# Tuning a minibinder against a JAB domain

The target is a JAB domain-containing protein from unclassified Candidatus Bathyarchaeota.

Target sequence: MNKILIINQSVLDSILSYAKMAYPKESILILQGKTTKKSIEVNEVIIPPFATHGQGFSSFSPFMLPISFSIVGVAHSHPSGVLLPSTYDLNHVYGKFMIIVVYPFETEDNIAVFNKDGNQIQFEIADDT

Starting binder: SEEEMFRGLAEHLRQMVEARMAQYRASTDPEERAALRKQIESSAELHNEVRPEGIPPIYLNFN

The predicted pose of the binder on its target:
Amino acid sequence: MNKILIINQSVLDSILSYAKMAYPKESILILQGKTTKKSIEVNEVIIPPFATHGQGFSSFSPFMLPISFSIVGVAHSHPSGVLLPSTYDLNHVYGKFMIIVVYPFETEDNIAVFNKDGNQIQFEIADDT
Amino acid sequence: SEEEMFRGLAEHLRQMVEARMAQYRASTDPEERAALRKQIESSAELHNEVRPEGIPPIYLNFN
Repeated sequence: MNKILIINQSVLDSILSYAKMAYPKESILILQGKTTKKSIEVNEVIIPPFATHGQGFSSFSPFMLPISFSIVGVAHSHPSGVLLPSTYDLNHVYGKFMIIVVYPFETEDNIAVFNKDGNQIQFEIADDT
Repeated sequence: SEEEMFRGLAEHLRQMVEARMAQYRASTDPEERAALRKQIESSAELHNEVRPEGIPPIYLNFN
């Protein structure tokens, strides 16, 4: 990937918190943001109403989501603690990257980003005050 | 399971595409239509990449 991946602090916090709340079930988040020539910036998460609990409340409306942002990727939890994408994950990578987050879902050390080839890529964390 | 997780994601994305397409078809504002189109294309592309076997791709028509 020729672009700098920038994850806003609020997005990182949401990834960790949501995975922890969904534990022991696997969870997935849609990542929204903006892509420029030099960077991919992840600014917001979308929580799919059905993906993590099997009984999610279906009152979520797609009309309530910001339309000015586009989908840039997904974040997927591994309750097993394995900080690597599975073969299934690698066959379902959107765009250029996937974020994997693992048990115990406590800090940024529990998160890594992978490209379609399964190679880890670096990212920066931005303060979004 | 991973397949169940991705199936739920695909269903959510289909609902998003349908809702945004309705907004697109009702809109007469060129800037709103362009933004909706980007979101629709992004959502459909994600759907088509993550869809489990047996779930057909979303094909878009903006006409």

All structures and outcomes here come from computational prediction, not from an assay.

## Step 1

Problem: Does F6→M, in the binder's first helix, disrupt predicted association with the target?

Solution: Yes, predicted association is disrupted. Binder F6 packs against target I28, Y88 and H92, while the methionine variant cannot be placed reliably. A flexible chain probably fills this site less well than a flat ring. The starting design remains the running best.

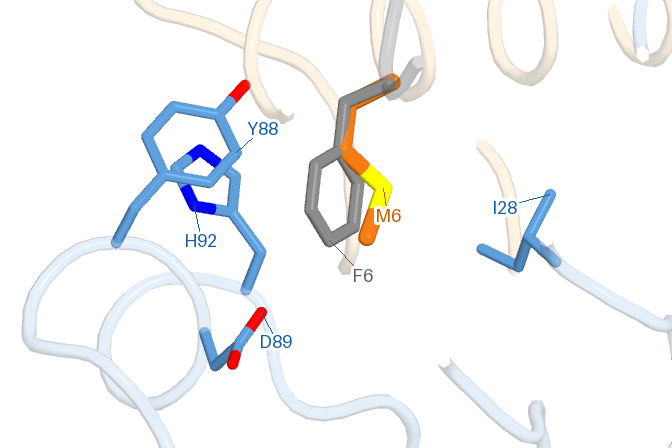
F6→M beside target I28, Y88 and H92, with the old side chain gray, the new one orange and target residues blue. Throughout, dashed lines are the polar contacts of just the one model drawn; only those that persist from model to model count as bonds in the text.

## Step 2

Problem: Can Q23→F, later in the first helix, be regarded as beneficial for engaging the target?

Solution: No, it is predicted to be detrimental. Binder Q23 rests against target F63. An aromatic partner might seem suitable, but no dependable pose emerges, perhaps because the ring is too bulky. Glutamine stays.

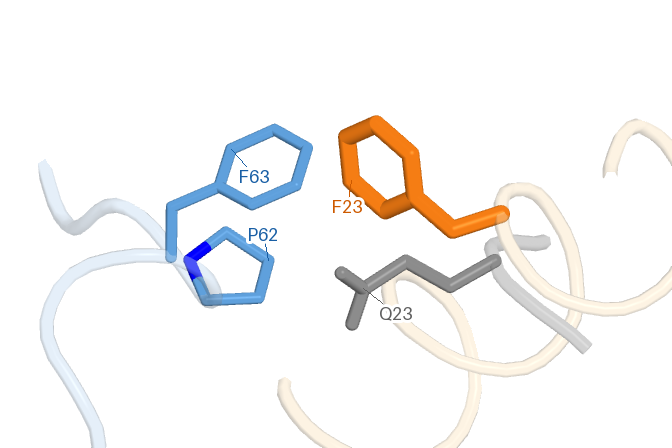
Q23→F with target P62 and F63.

## Step 3

Problem: After R20→G in the first helix, does the binder bind more or less avidly?

Solution: Apparently neither; predicted binding looks unchanged. Binder R20 only grazes target P62, F63 and L65, and glycine still brushes F63. Binder E2 also loses its packing on target H76. The arginine seems to contribute little in this pose, and the change is not kept.

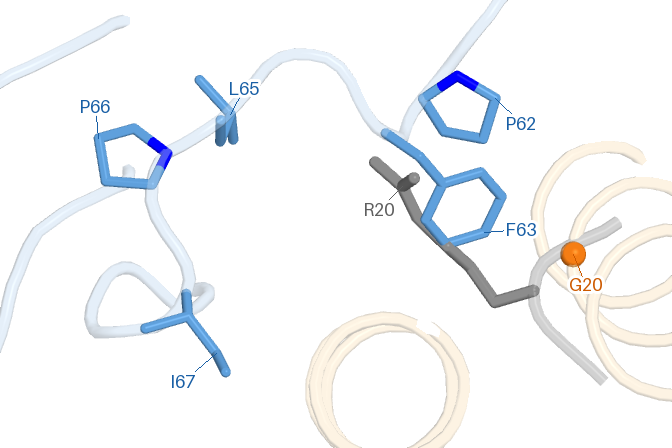
R20→G with target P62, F63 and L65.

## Step 4

Problem: Does V50→A, in the second helix, make a better or a worse binder?

Solution: A better one, by prediction. Binder V50 hardly reaches target H92, yet the smaller alanine packs on both H92 and Y94. Binder F6, L9 and L13 also gain contact with target Y94, suggesting that trimming the side chain lets the helices settle around that ring.

Some contacts go: binder E2 leaves target H76, binder L46 leaves target I30, and binder S42 loses its hydrogen bond to the backbone of target I71. This variant becomes the running best.

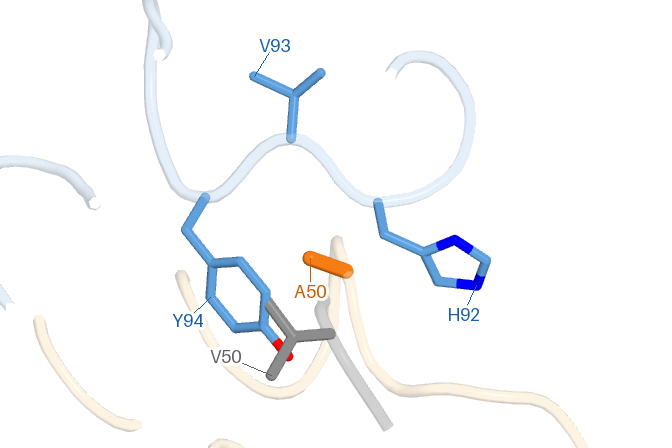
V50→A with target H92, V93 and Y94.

## Step 5

Problem: With A50 in place, what does F6→M do to binding?

Solution: It greatly weakens predicted binding. Binder F6 now touches target Y94 as well as I28, Y88 and H92, and methionine again yields no trustworthy pose. The ring appears to matter in both backgrounds, and it stays.

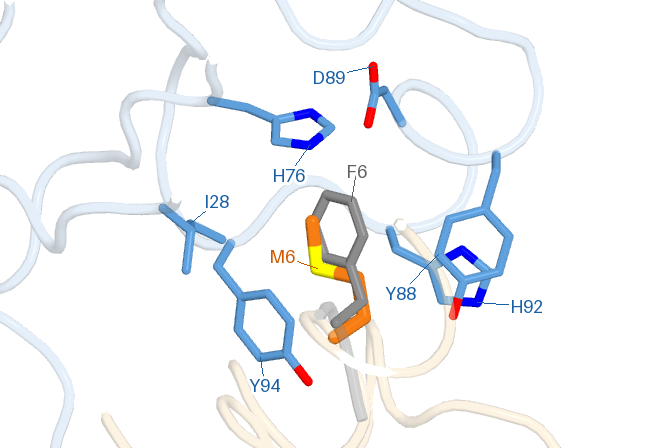
F6→M with target I28, Y88, H92 and Y94.

## Step 6

Problem: What is the net effect of altering the running best with M16→P, midway along the first helix?

Solution: A large predicted loss in binding. Binder M16 packs on target L65 and I71, whereas the proline variant has no convincing placement. Proline lacks both methionine's reach and a backbone NH, so it probably distorts the helix too. Methionine is retained.

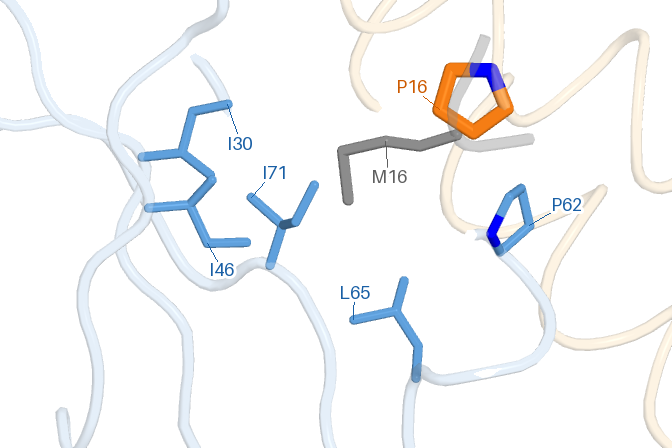
M16→P with target L65 and I71.

## Step 7

Problem: Does P52→V, in the loop after the second helix, disrupt association?

Solution: Yes, predicted association is severely disrupted. Binder P52 only skims target Y88, H92 and Y94, which does not explain why the valine variant's pose is so uncertain. Proline may hold the loop in shape, and it stays.

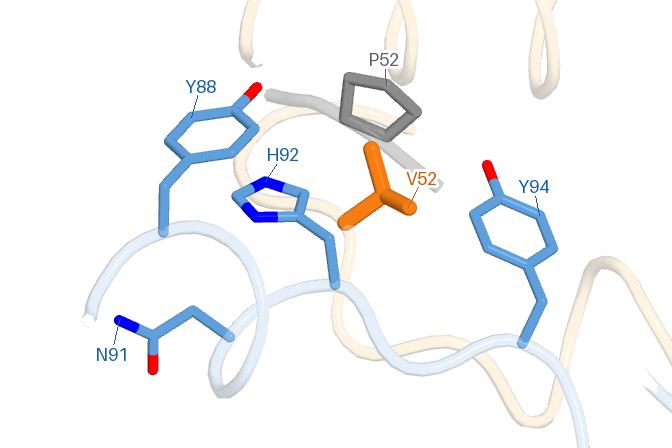
P52→V with target Y88, H92 and Y94.

## Step 8

Problem: Is A50→S beneficial for engagement of the target?

Solution: No, it is modelled as detrimental. Serine preserves alanine's packing on target H92 and Y94 and adds a hydrogen bond to the backbone of target V93. That bond may not repay the cost of taking a hydroxyl out of water, and serine also favors helices less. Alanine is kept.

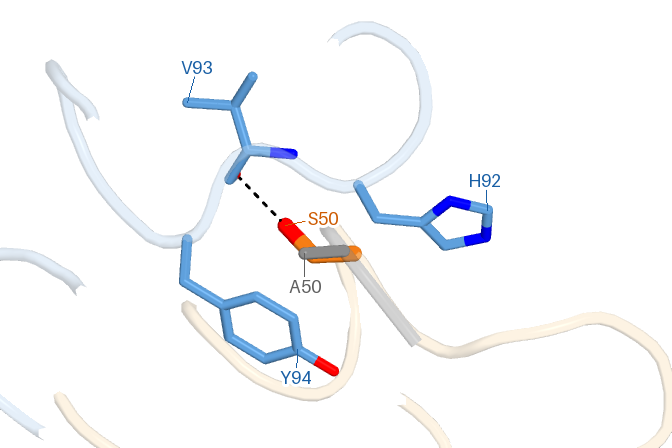
A50→S with target H92, V93 and Y94.

## Step 9

Problem: Does G8→Q, in the first helix, make binding more or less avid?

Solution: Neither, it seems; computed binding is about the same. Binder G8 scarcely meets target F50, while glutamine packs against it. Binder Q39 also gains a hydrogen bond to the backbone of target P66. The added contacts bring no evident advantage, so the running best stands.

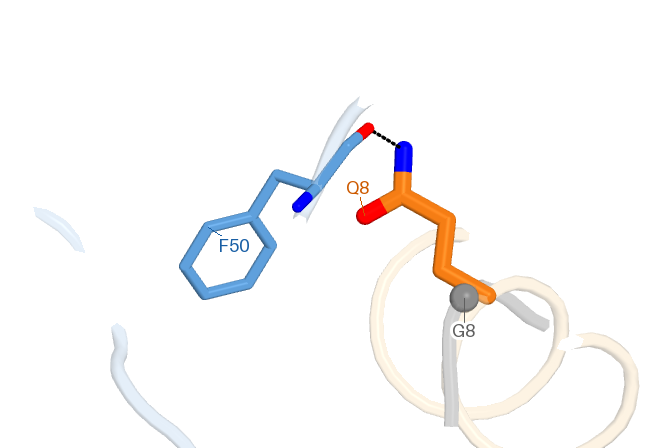
G8→Q with target F50.

## Step 10

Problem: Would you expect L9→Y, in the first helix, to give a better or a worse binder?

Solution: A much worse one, as predicted. Binder L9 nestles against target I28, I30, V74 and Y94, and tyrosine leaves the complex without a reliable pose. This hydrophobic patch likely has no room for a larger ring with a polar tip. Leucine remains.

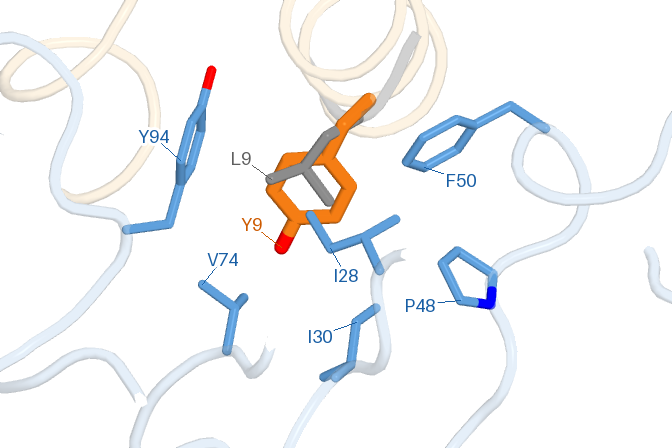
L9→Y with target I28, I30, V74 and Y94.

## Step 11

Problem: What does A50→I do to binding?

Solution: It sharply weakens modelled binding. Alanine's packing on target H92 and Y94 gives way to an uncertain placement. With valine and serine also trailing alanine, the site seems to prefer a side chain both small and nonpolar. A50 stays.

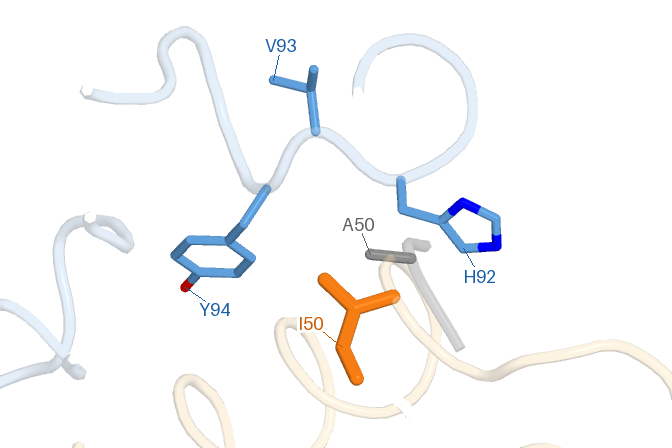
A50→I with target H92, V93 and Y94.

## Step 12

Problem: What is the net effect on binding of A10→M, in the first helix?

Solution: A large computed loss. Binder A10 makes only glancing contact with target Y94, and the methionine variant finds no credible pose. The longer chain may crowd that tyrosine or the binder's own core, though the contacts cannot settle this. Alanine is retained.

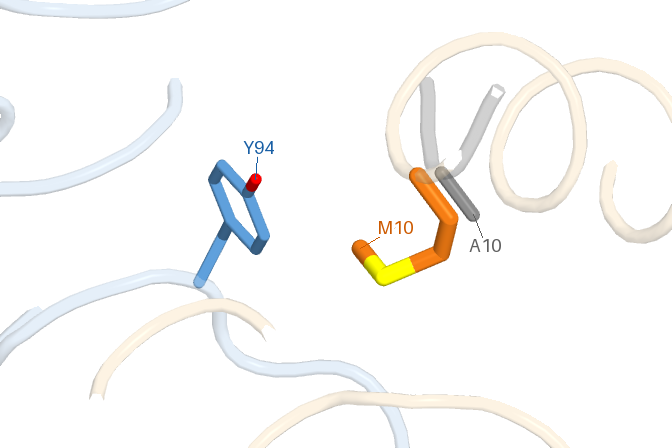
A10→M with target Y94.

## Step 13

Problem: Does G8→F disrupt the binder's association with the target?

Solution: Yes, heavily, according to the prediction. Binder G8 lies at the fringe of target F50, and a ring here leaves the pose unresolved. Since glutamine is tolerated, the difficulty is probably rigid aromatic bulk rather than having a side chain at all. Glycine stays.

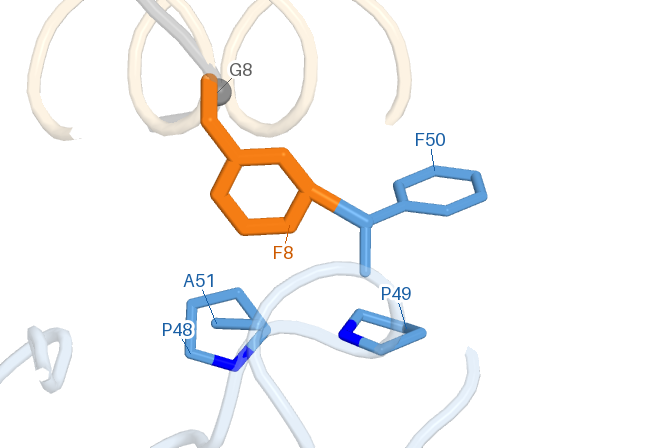
G8→F with target P48, P49 and F50.

## Step 14

Problem: Can F6→L be regarded as beneficial for engaging the target?

Solution: No, it is predicted to be highly detrimental. Phenylalanine's packing on target I28, Y88, H92 and Y94 is replaced by no dependable arrangement. As with methionine, hydrophobicity alone seems insufficient among these target rings. F6 is kept.

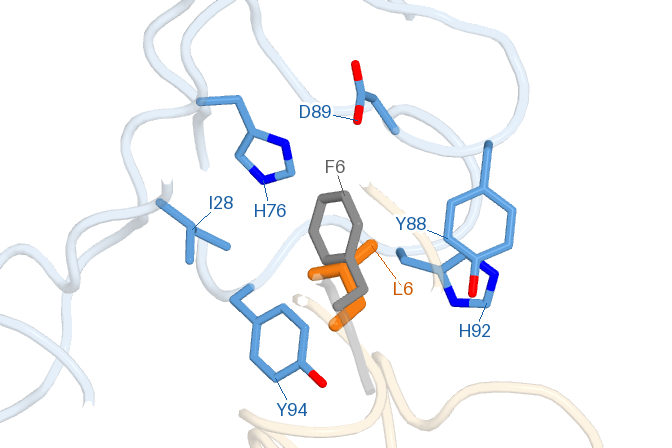
F6→L with target I28, Y88, H92 and Y94.

## Step 15

Problem: After Q39→E in the second helix, does the binder bind more or less avidly?

Solution: More avidly, the prediction suggests. Binder Q39 packs on target I67 and hydrogen bonds to the backbones of target I67 and F69. Glutamate, which lacks the amide's donor group, only brushes those residues. The contacts therefore do not explain the gain. This variant becomes the running best, carrying E39 and A50.

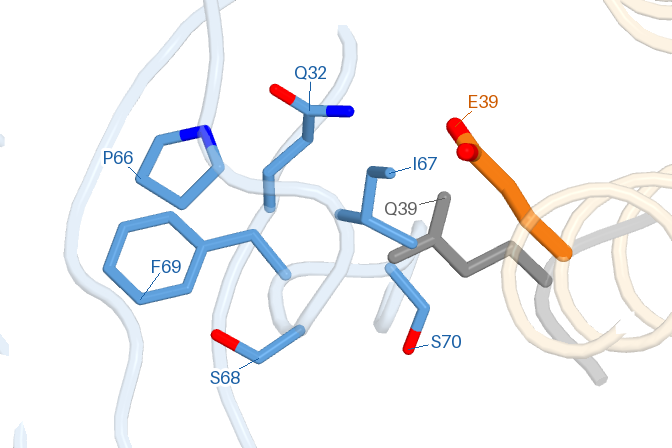
Q39→E with target I67, F69 and S70.

## Step 16

Problem: Does E2→N, at the start of the first helix, give a better or a worse binder?

Solution: A far worse one, computationally. Binder E2 hydrogen bonds to target S86, packs on target Y88 and makes a backbone hydrogen bond with target E26. Asparagine removes a negative charge close to target E26 and D89, yet no firm pose results. Glutamate's reach and hydrogen bonding may outweigh the repulsion, and it stays.

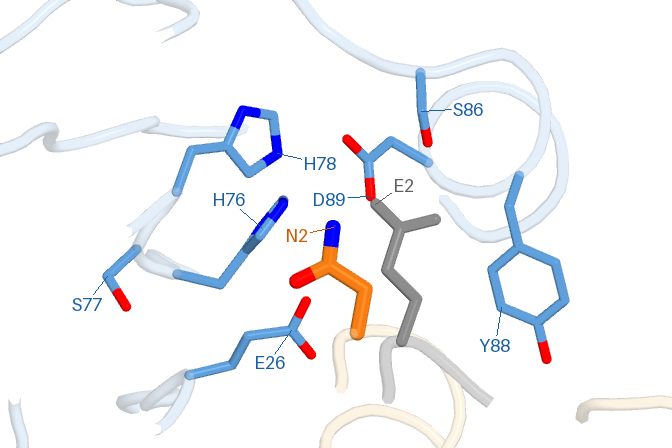
E2→N, laid onto the earlier design's pose, with target E26, S86, Y88 and D89.

## Step 17

Problem: What does F6→Y do to binding?

Solution: It weakens predicted binding. Tyrosine keeps the packing on target I28, Y88, H92 and Y94, and adds contact and a hydrogen bond with target D89. Binder E2 regains target H76, but binder L9 loses target V74. The ring seems to preserve the pose, while the hydroxyl may be costly to bury or may nudge the helix. Phenylalanine remains.

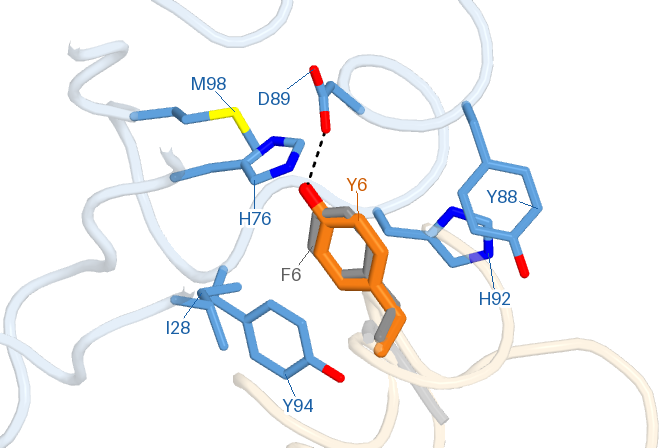
F6→Y with target I28, Y88, D89, H92 and Y94.

## Step 18

Problem: What is the net effect when the running best takes M5→K in its first helix?

Solution: A large net loss in predicted binding. Binder M5 packs on target E26, S27, I28 and H76. Lysine keeps the last three contacts and forms a salt bridge with E26. However, binder E2 loses its backbone hydrogen bond with target E26, and binder M16 loses target I46. A charge probably sits poorly in this partly hydrophobic site, even when paired. Methionine stays.

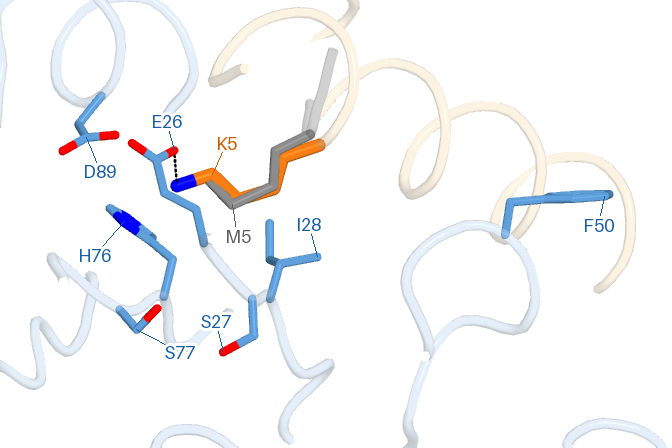
M5→K with target E26, S27, I28 and H76.

## Step 19

Problem: Does H12→S, in the first helix, disrupt association with the target?

Solution: No, predicted association is promoted. Serine retains histidine's packing on target P48 and P49 and adds a hydrogen bond to the backbone of target F50. Binder E11 and Q15 now pack on that phenylalanine, and binder R20 hydrogen bonds to the backbone of target L65.

Binder M16 loses target I46, and binder E49 loses a salt bridge with target K116. The smaller side chain plausibly lets the helix lie closer to the target loop. This variant becomes the running best.

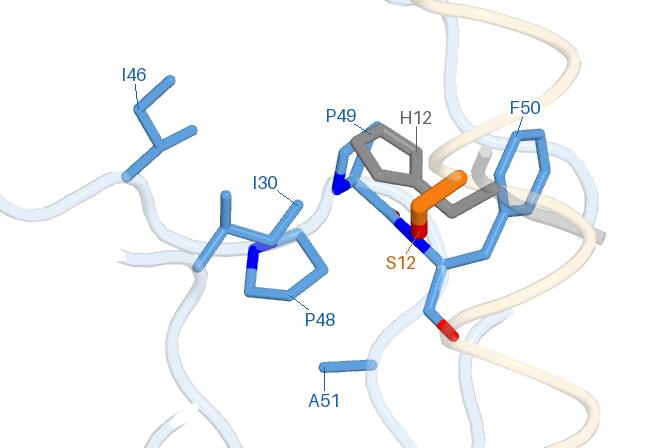
H12→S with target P48, P49 and F50.

## What this target wants from a binder

The best design overall carries H12→S/Q39→E/V50→A. It has a confidently modelled interface and is predicted to bind far better than the starting design.

Final binder: SEEEMFRGLAESLRQMVEARMAQYRASTDPEERAALRKEIESSAELHNEARPEGIPPIYLNFN

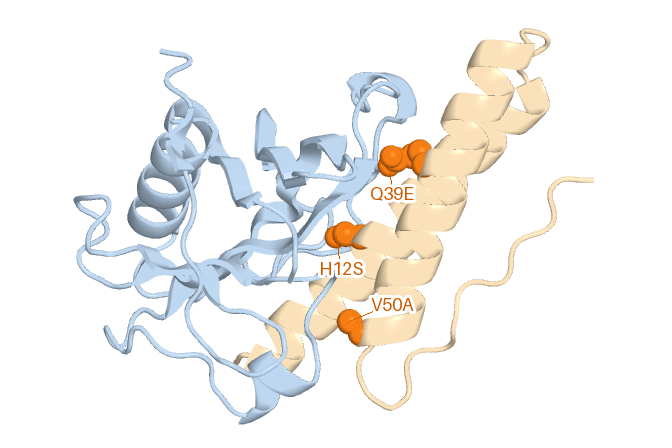
The final complex, with the target pale blue, the binder pale orange and side chains that differ from the start as orange spheres.

The predictions favor a nonpolar core on the binder's first helix: methionine at 5 against target I28 and H76, phenylalanine at 6 among target Y88, H92 and Y94, leucine at 9 against target I28, I30 and V74, and methionine at 16 near target L65. Binder L13 and L46 also pack on target Y94, though neither is varied.

They favor small side chains at two close approaches: alanine at binder 50 beside target H92 and Y94, and serine at binder 12 against the target's P48–F50 loop. Glutamate is preferred at binder 2 and 39, which hydrogen bond to target S86 and S70, respectively, in the final model.

On the binder, the predictions disfavor aromatic replacements at 8, 9 and 23, extra bulk at 10 and 50, proline at 16 and valine in place of P52. They also caution against trading nonpolar side chains at 5, 6 or 50 for polar ones, even when a new salt bridge or hydrogen bond forms.